Interviewer: What surface does the binder cover on this target, glutaredoxin 1 from Alphaproteobacteria?

Designer: It covers loops and helices around the CVWC motif, where an exposed tryptophan and nonpolar side chains lie beside arginines and lysines. Every structure and outcome here is a computational prediction, not an assay result.

Interviewer: The target sequence is MYDIYTRPNCVWCVRAKDLLSRKGIKFNDLDITNDDLRNDLKSKAPGIKTIPQIFMNGKRIGDYNDLVEHLKITNKI

The starting nanobody, numbered sequentially along its chain, is DVQLQESGGGSVQAGGSLTLSCTASGLTVRDYLMGWYRQAPGKERELIATIIDDEFTNYKDSVQGRFIITRDNTGDNTKSTVTLQMNRLKPEDTAVYYCNTQKYSSGAETWGQGTRVTVSS

Folding the sequences together gives this model.
């Protein structure tokens, strides 16, 4: 299960969600304008400088560029 | 109305550096994200760098590690200058570079006029 921490009007976030949707991959959209989700993200990935942040089954994949690479390795793109 | 002024384009040899600047005015700076796009001849305009909430700096993979986006908000929060430092330039970086702002609440966008960057091999 993919979890994506996002921000409204974030072009990289839109691209990440679009990429997963086009491949039929289900995900949870975790909007960090909610303070609990923002704090959860900072706990799981302290010091990050990019958005979105993508996790798969609780393991951090990284940002959009990392997601693209991850999907290439798994032959989903 | 948001106004954008771009500068810093030009010609450079491969391996060189250029700094692009974009000054946005007529906005409340914390309400807008800013970014850079580019369009090479015969290609679609592509997103290359953004700065969001003065916290998140994202880059297209092909420029990550070479380009640095920074933002300087001065005065009474009605002006913002975004700089794109482009290092180790390659001929494939040749394009017209556009500054963009997007209002967080609505997604409304404003585009600059474009500045040409030419990288010779």
């Amino acid at each position: 299960m993919y979890d994506i921490y996002t921000r409204p009007n974030c072009v990289w976030c839109v691209r990440a969600k679009d990429l997963l949707s086009r491949k039929g991959i289900k995900f949870n959209d975790l909007d960090i304008t909610n303070d609990d989700l923002r704090n959860d993200l900072k706990s799981k990935a302290p010091g990050i400088k990019t958005i979105p942040q993508i996790f798969m089954n609780g393991k951090r994949i990284g940002d959009y560029n990392d997601l693209v690479e991850h999907l290439k390795i798994t032959n989903k793109i | 109305d948001v106004q954008l002024q771009e500068s810093g384009g030009g010609s450079v040899q491969a391996g060189g550096s250029l700094t692009l600047s974009c000054t946005a005015s007529g906005l409340t700076v914390r309400d807008y994200l800013m970014g850079w796009y580019r369009q090479a001849p015969g290609k679609e305009r592509e997103l290359i760098a953004t700065i969001i909430d003065d916290e998140f700096t994202n880059y297209k993979d092909s420029v990550q590690g070479r380009f640095i986006i920074t933002r300087d908000n001065t005065g009474d929060n009605t002006k913002s200058t975004v700089t794109l430092q482009m290092n180790r330039l390659k001929p494939e970086d040749t394009a017209v570079y556009y500054c963009n702002t997007q209002k967080y609440s609505s997604g409304a966008e404003t585009w600059g006029q474009g500045t040409r960057v030419t990288v010779s091999s």

What does I52W do in the binder's CDR2?

Designer: The modelled interface deteriorates sharply. I52 packs against the target's C10, whereas the tryptophan variant has no reliable pose. Its bulky rings probably do not fit there.

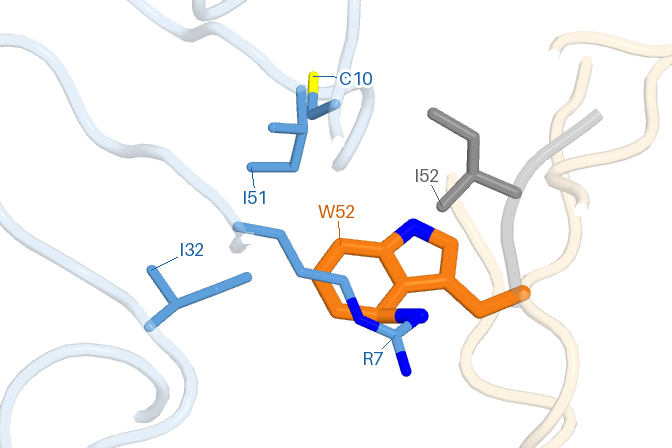
I52W near target R7, C10, I32 and I51, with the old side chain gray, the new one orange and target residues blue. Here and below, any dashes link polar atoms that lie close in one sampled model; the text goes by what most predictions agree on, which may be fewer bonds.

Interviewer: What about T57S in CDR2 with Y104W in CDR3?

Designer: Again there is a large deterioration. T57 forms a backbone hydrogen bond with target K49, while Y104 rests on target R7 and bonds through its backbone to N9. The variant cannot be placed confidently, and neither mutation can be singled out.

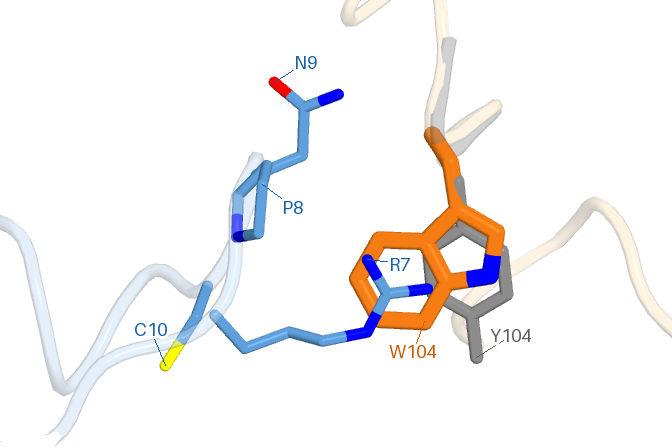
Y104W, laid onto the earlier design's pose, with target R7, P8, N9 and C10.

Interviewer: And T57S alone?

Designer: That also makes the modelled interface deteriorate badly, leaving no dependable pose. Serine could make the same backbone bond to target K49, so the contacts do not explain it.

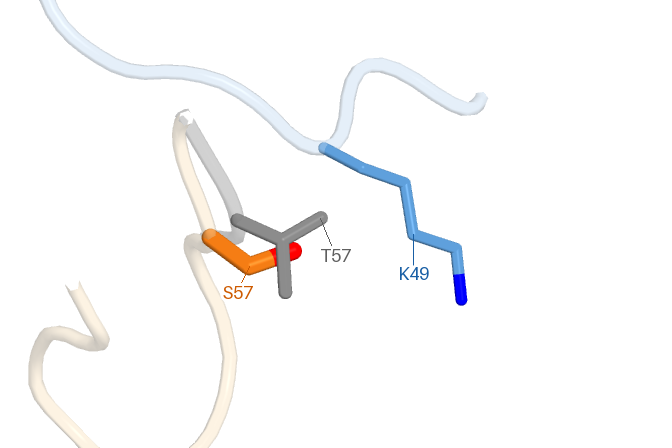
T57S beside target K49.

Interviewer: What happens with G107T in CDR3?

Designer: The modelled interface is essentially unchanged. Glycine grazes target N9, and threonine makes no lasting contact. Some packing shifts elsewhere, but the starting sequence remains the best design so far.

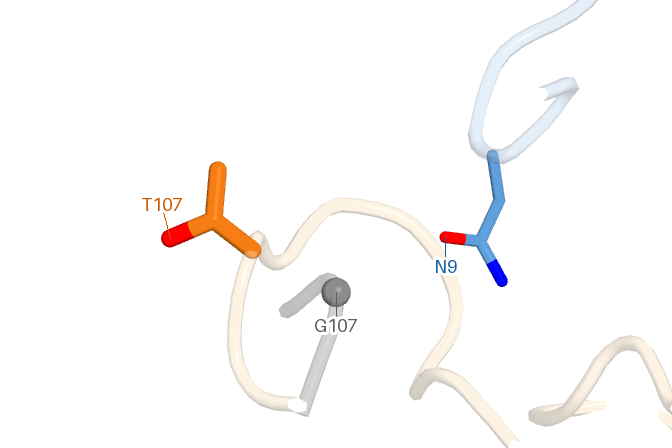
G107T beside target N9.

Interviewer: Suppose R30K in CDR1 is paired with Q102E in CDR3?

Designer: The modelled interface deteriorates greatly. R30 has no steady target contact, Q102 packs against target N9, and the variant has no trustworthy pose. A new charge beside N9 may be unwelcome, but the mutations are not separated.

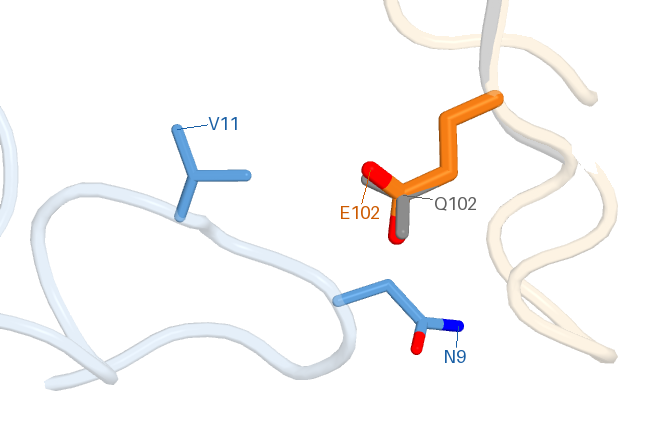
Q102E, laid onto the earlier design's pose, with target N9 and V11.

Interviewer: How does L33D in CDR1 fare together with T57S?

Designer: The modelled interface improves greatly, and both mutations are carried forward. Where leucine only brushed target N9, aspartate forms a salt bridge with target R7. S57 keeps the backbone bond to K49, although binder D53 stops packing on R7. Since T57S alone does badly, the new charge pair is the likely source of the gain.

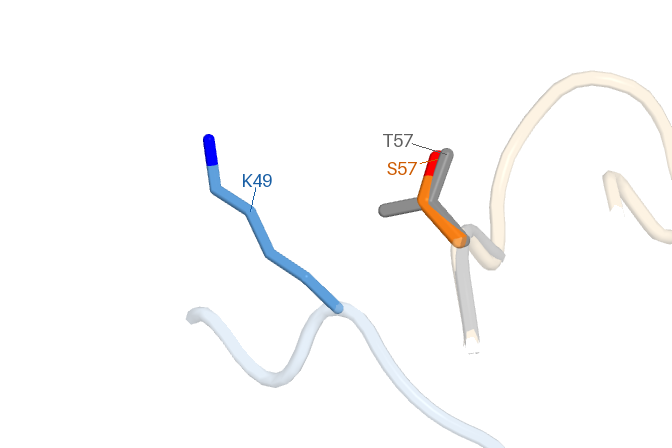
T57S, from the variant that also has L33D, beside target K49.

Interviewer: Building on that, what does K103H do in CDR3?

Designer: It improves the modelled interface and joins the best design so far. Both side chains scarcely reach target N9, so the effect looks indirect. Binder S105 gains a backbone hydrogen bond to N9 while Y104 stops packing on R7, suggesting that the loop settles differently.

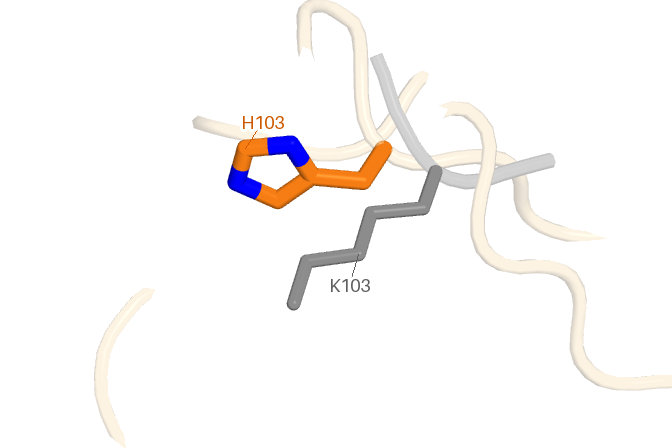
K103H, with no target residue close enough to be drawn.

Interviewer: What about I52M with Y104E?

Designer: The modelled interface deteriorates. Methionine keeps isoleucine's packing on target C10 and I51 and adds R7. Glutamate keeps tyrosine's backbone bond to N9, and also packs and forms a salt bridge with R7. However, binder D53 loses its salt bridges to R7 and R38. The acidic groups may compete for R7, though methionine could also be responsible.

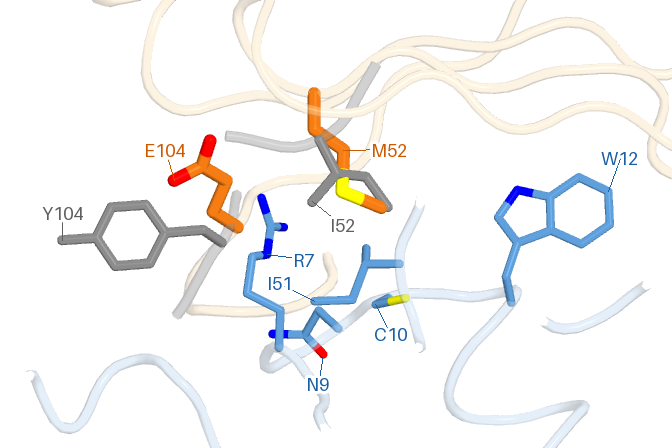
I52M and Y104E with target R7, N9, C10, W12 and I51.

Interviewer: And Y104W by itself, on the best design so far?

Designer: Here the modelled interface improves, so the tryptophan stays. It retains tyrosine's backbone bond to target N9 and adds packing on target R7 and T33. A broad aromatic ring plausibly suits the arginine's flat, charged end. The earlier poor result with this mutation may reflect T57S without L33D.

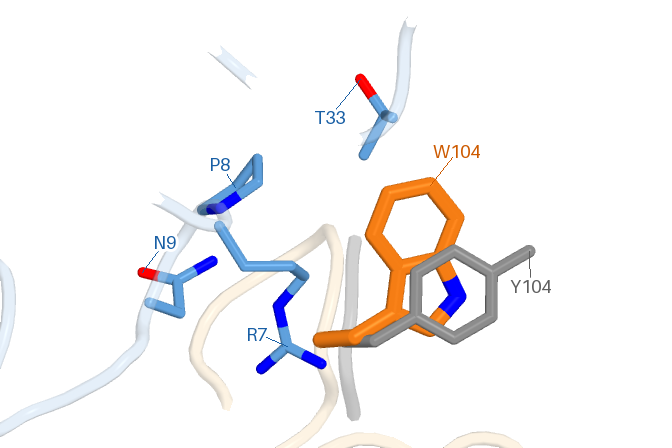
Y104W with target R7, P8, N9 and T33.

Interviewer: What comes of D33Q with T50F in the binder's CDR2?

Designer: A steep deterioration of the modelled interface, with no reliable pose. Glutamine lacks the charge for D33's salt bridge to target R7. Phenylalanine lacks the hydroxyl of binder T50, which packs on and hydrogen bonds to target W12. Either loss could matter.

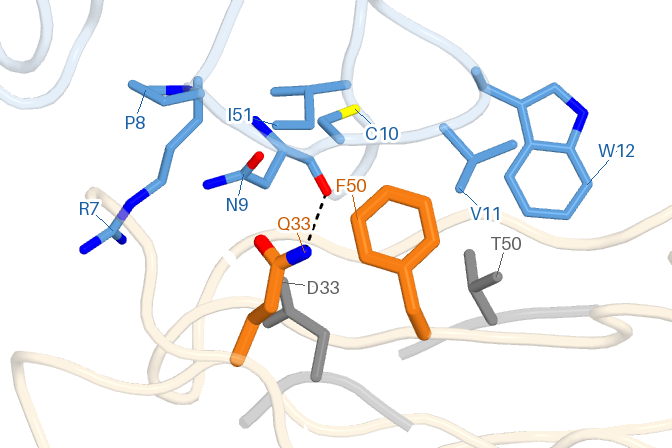
T50F and D33Q with target R7, N9, C10, V11 and W12.

Interviewer: How about T50H with G107S?

Designer: The modelled interface deteriorates severely. Histidine merely skims target N9 and W12, losing threonine's bond and packing, while S107 gives up glycine's faint touch on N9. CDR3 gains backbone bonds, but binder L47 leaves target R15, Y59 loses its backbone bond to N65, and W104 stops packing on R7. I suspect the histidine, though it is not isolated.

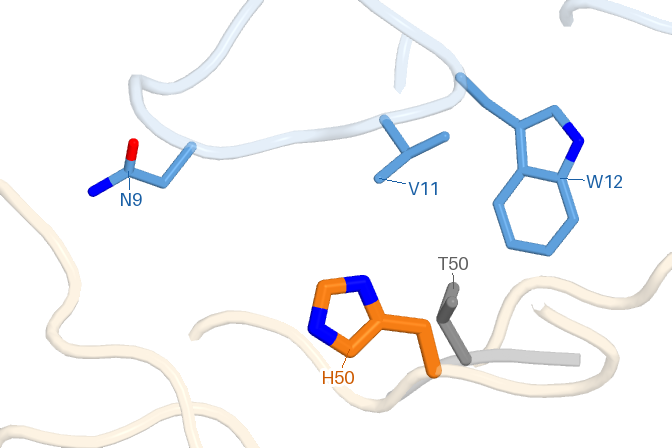
T50H with target N9, V11 and W12.

Interviewer: What does N58Y do in CDR2?

Designer: It causes a large deterioration in the modelled interface. N58 packs on the target's W12 and T50 and hydrogen bonds to the backbone of target I51. With tyrosine no convincing pose emerges, perhaps because the ring cannot reproduce that close polar fit.

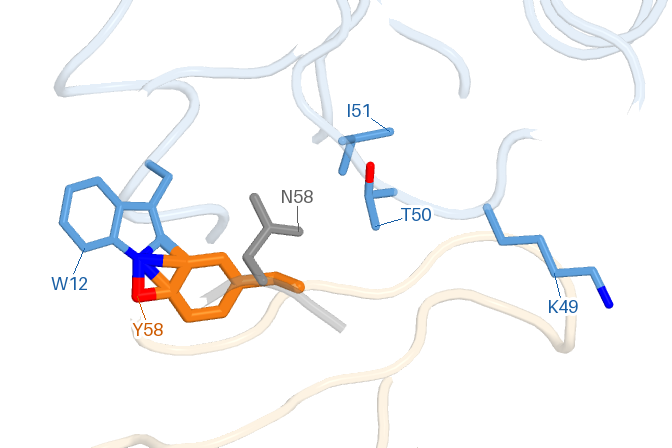
N58Y with target W12, K49, T50 and I51.

Interviewer: And the binder mutation T50Q?

Designer: The modelled interface deteriorates. Glutamine hardly touches target W12, where threonine both bonds and packs. Binder L47 also loses its packing on R15, and Q102 its packing on N9. Polarity alone seems insufficient, and threonine's compact shape probably matters.

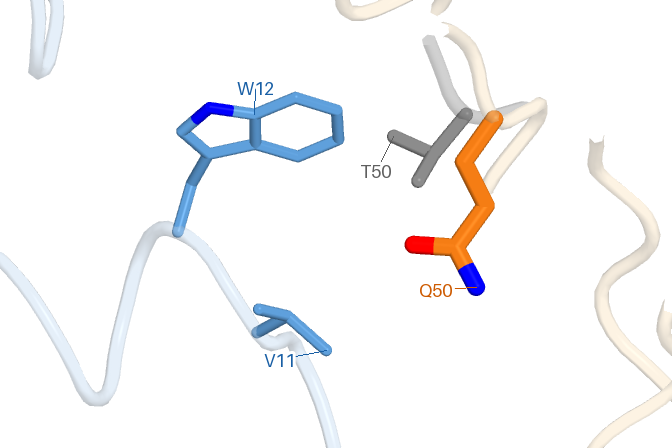
T50Q with target V11 and W12.

Interviewer: What if N58Y comes with S106R in CDR3?

Designer: The modelled interface deteriorates heavily, and the pose is uncertain. S106 only grazes target N9, and arginine does not make up for replacing N58. Since N58Y alone does the same, this says little about arginine itself.

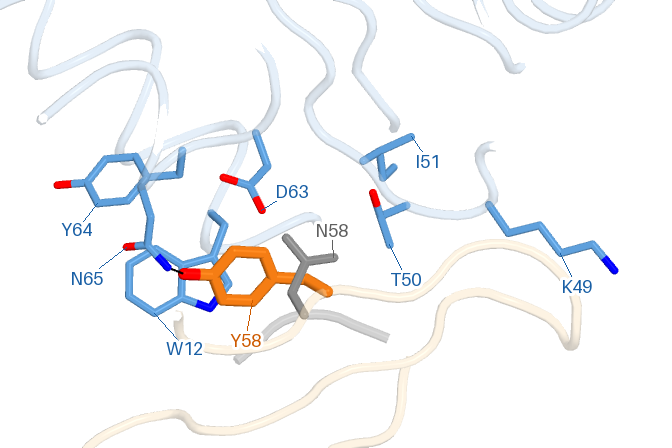
N58Y with target W12, K49, T50, I51, D63, Y64 and N65.

Interviewer: What about N58S?

Designer: Once more the modelled interface deteriorates sharply, without a dependable pose. Serine may be too short to reach the backbone of target I51 while packing on W12. With larger and smaller replacements both faring badly, asparagine's length and amide appear important.

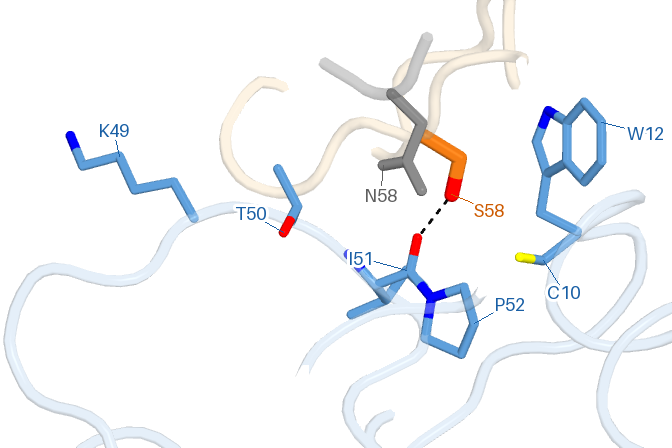
N58S with target C10, W12, K49, T50, I51 and P52.

Interviewer: How do S57G and H103Y fare together?

Designer: They make the modelled interface deteriorate greatly. Glycine keeps the backbone bond to target K49, and tyrosine, like histidine, scarcely meets N9. The changes lie elsewhere: binder I52 gains packing on R7, but binder T50 loses its bond to W12, and L47 and W104 lose packing on R15 and R7, respectively. Glycine might loosen CDR2, but either mutation could be the cause.

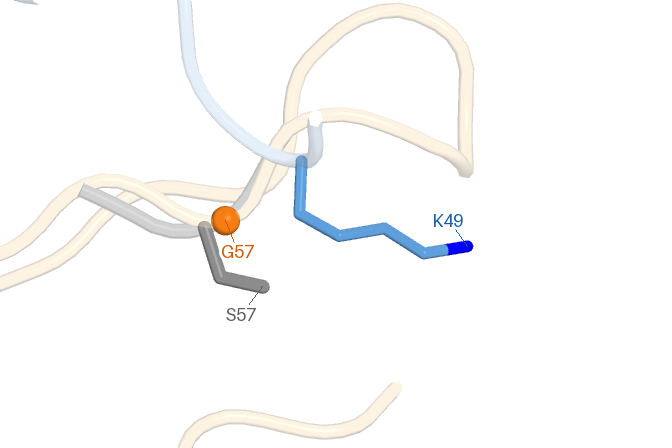
S57G beside target K49.

Interviewer: And S105N in CDR3?

Designer: The modelled interface holds about steady, and serine is retained. Both residues bond to target N9 through their backbone, which probably explains why the swap matters little.

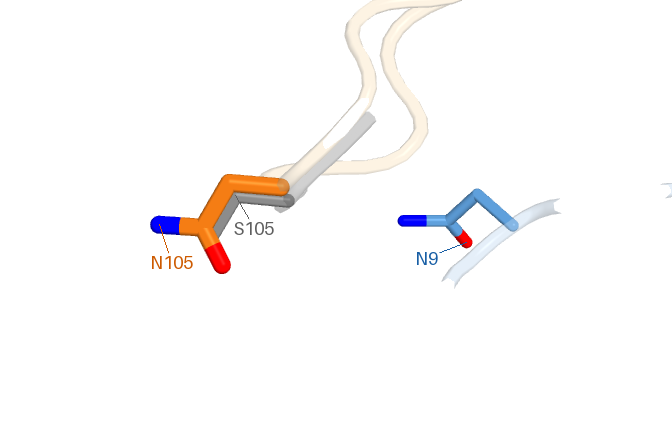
S105N beside target N9.

Interviewer: Which design is best overall?

Designer: The one carrying L33D, T57S, K103H and Y104W. Its modelled interface is greatly improved over the start and is confidently predicted.

Its sequence is DVQLQESGGGSVQAGGSLTLSCTASGLTVRDYDMGWYRQAPGKERELIATIIDDEFSNYKDSVQGRFIITRDNTGDNTKSTVTLQMNRLKPEDTAVYYCNTQHWSSGAETWGQGTRVTVSS

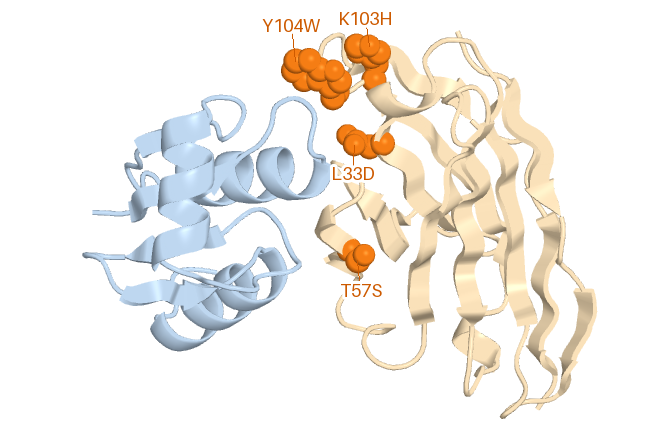
The final complex, with the target pale blue, the binder pale orange and side chains that differ from the start as orange spheres.

Interviewer: So what does this target want from a binder?

Designer: The predictions favor acidic side chains facing its basic residues: binder D33 and D53 at target R7, and D53 and E55 at R38, with E55 also reaching K42. They favor tryptophan at binder position 104, against target R7 and T33. Around target W12 they favor compact polar residues, threonine at binder position 50 and asparagine at 58.

Nonpolar packing comes from binder L47 on target V11, W12 and R15, I52 on C10 and I51, and F56 on I32 and the loop from I48 to I51, though L47 and F56 are never varied. Backbone bonds join binder positions 57 to K49, 59 to N65, and 104 and 105 to N9, with histidine at 103 apparently helping indirectly.

The predictions argue against tryptophan at binder position 52, larger residues at 50, tyrosine or serine at 58, and serine at 57 without D33. They also suggest caution with any new salt bridge that comes at the cost of existing ones.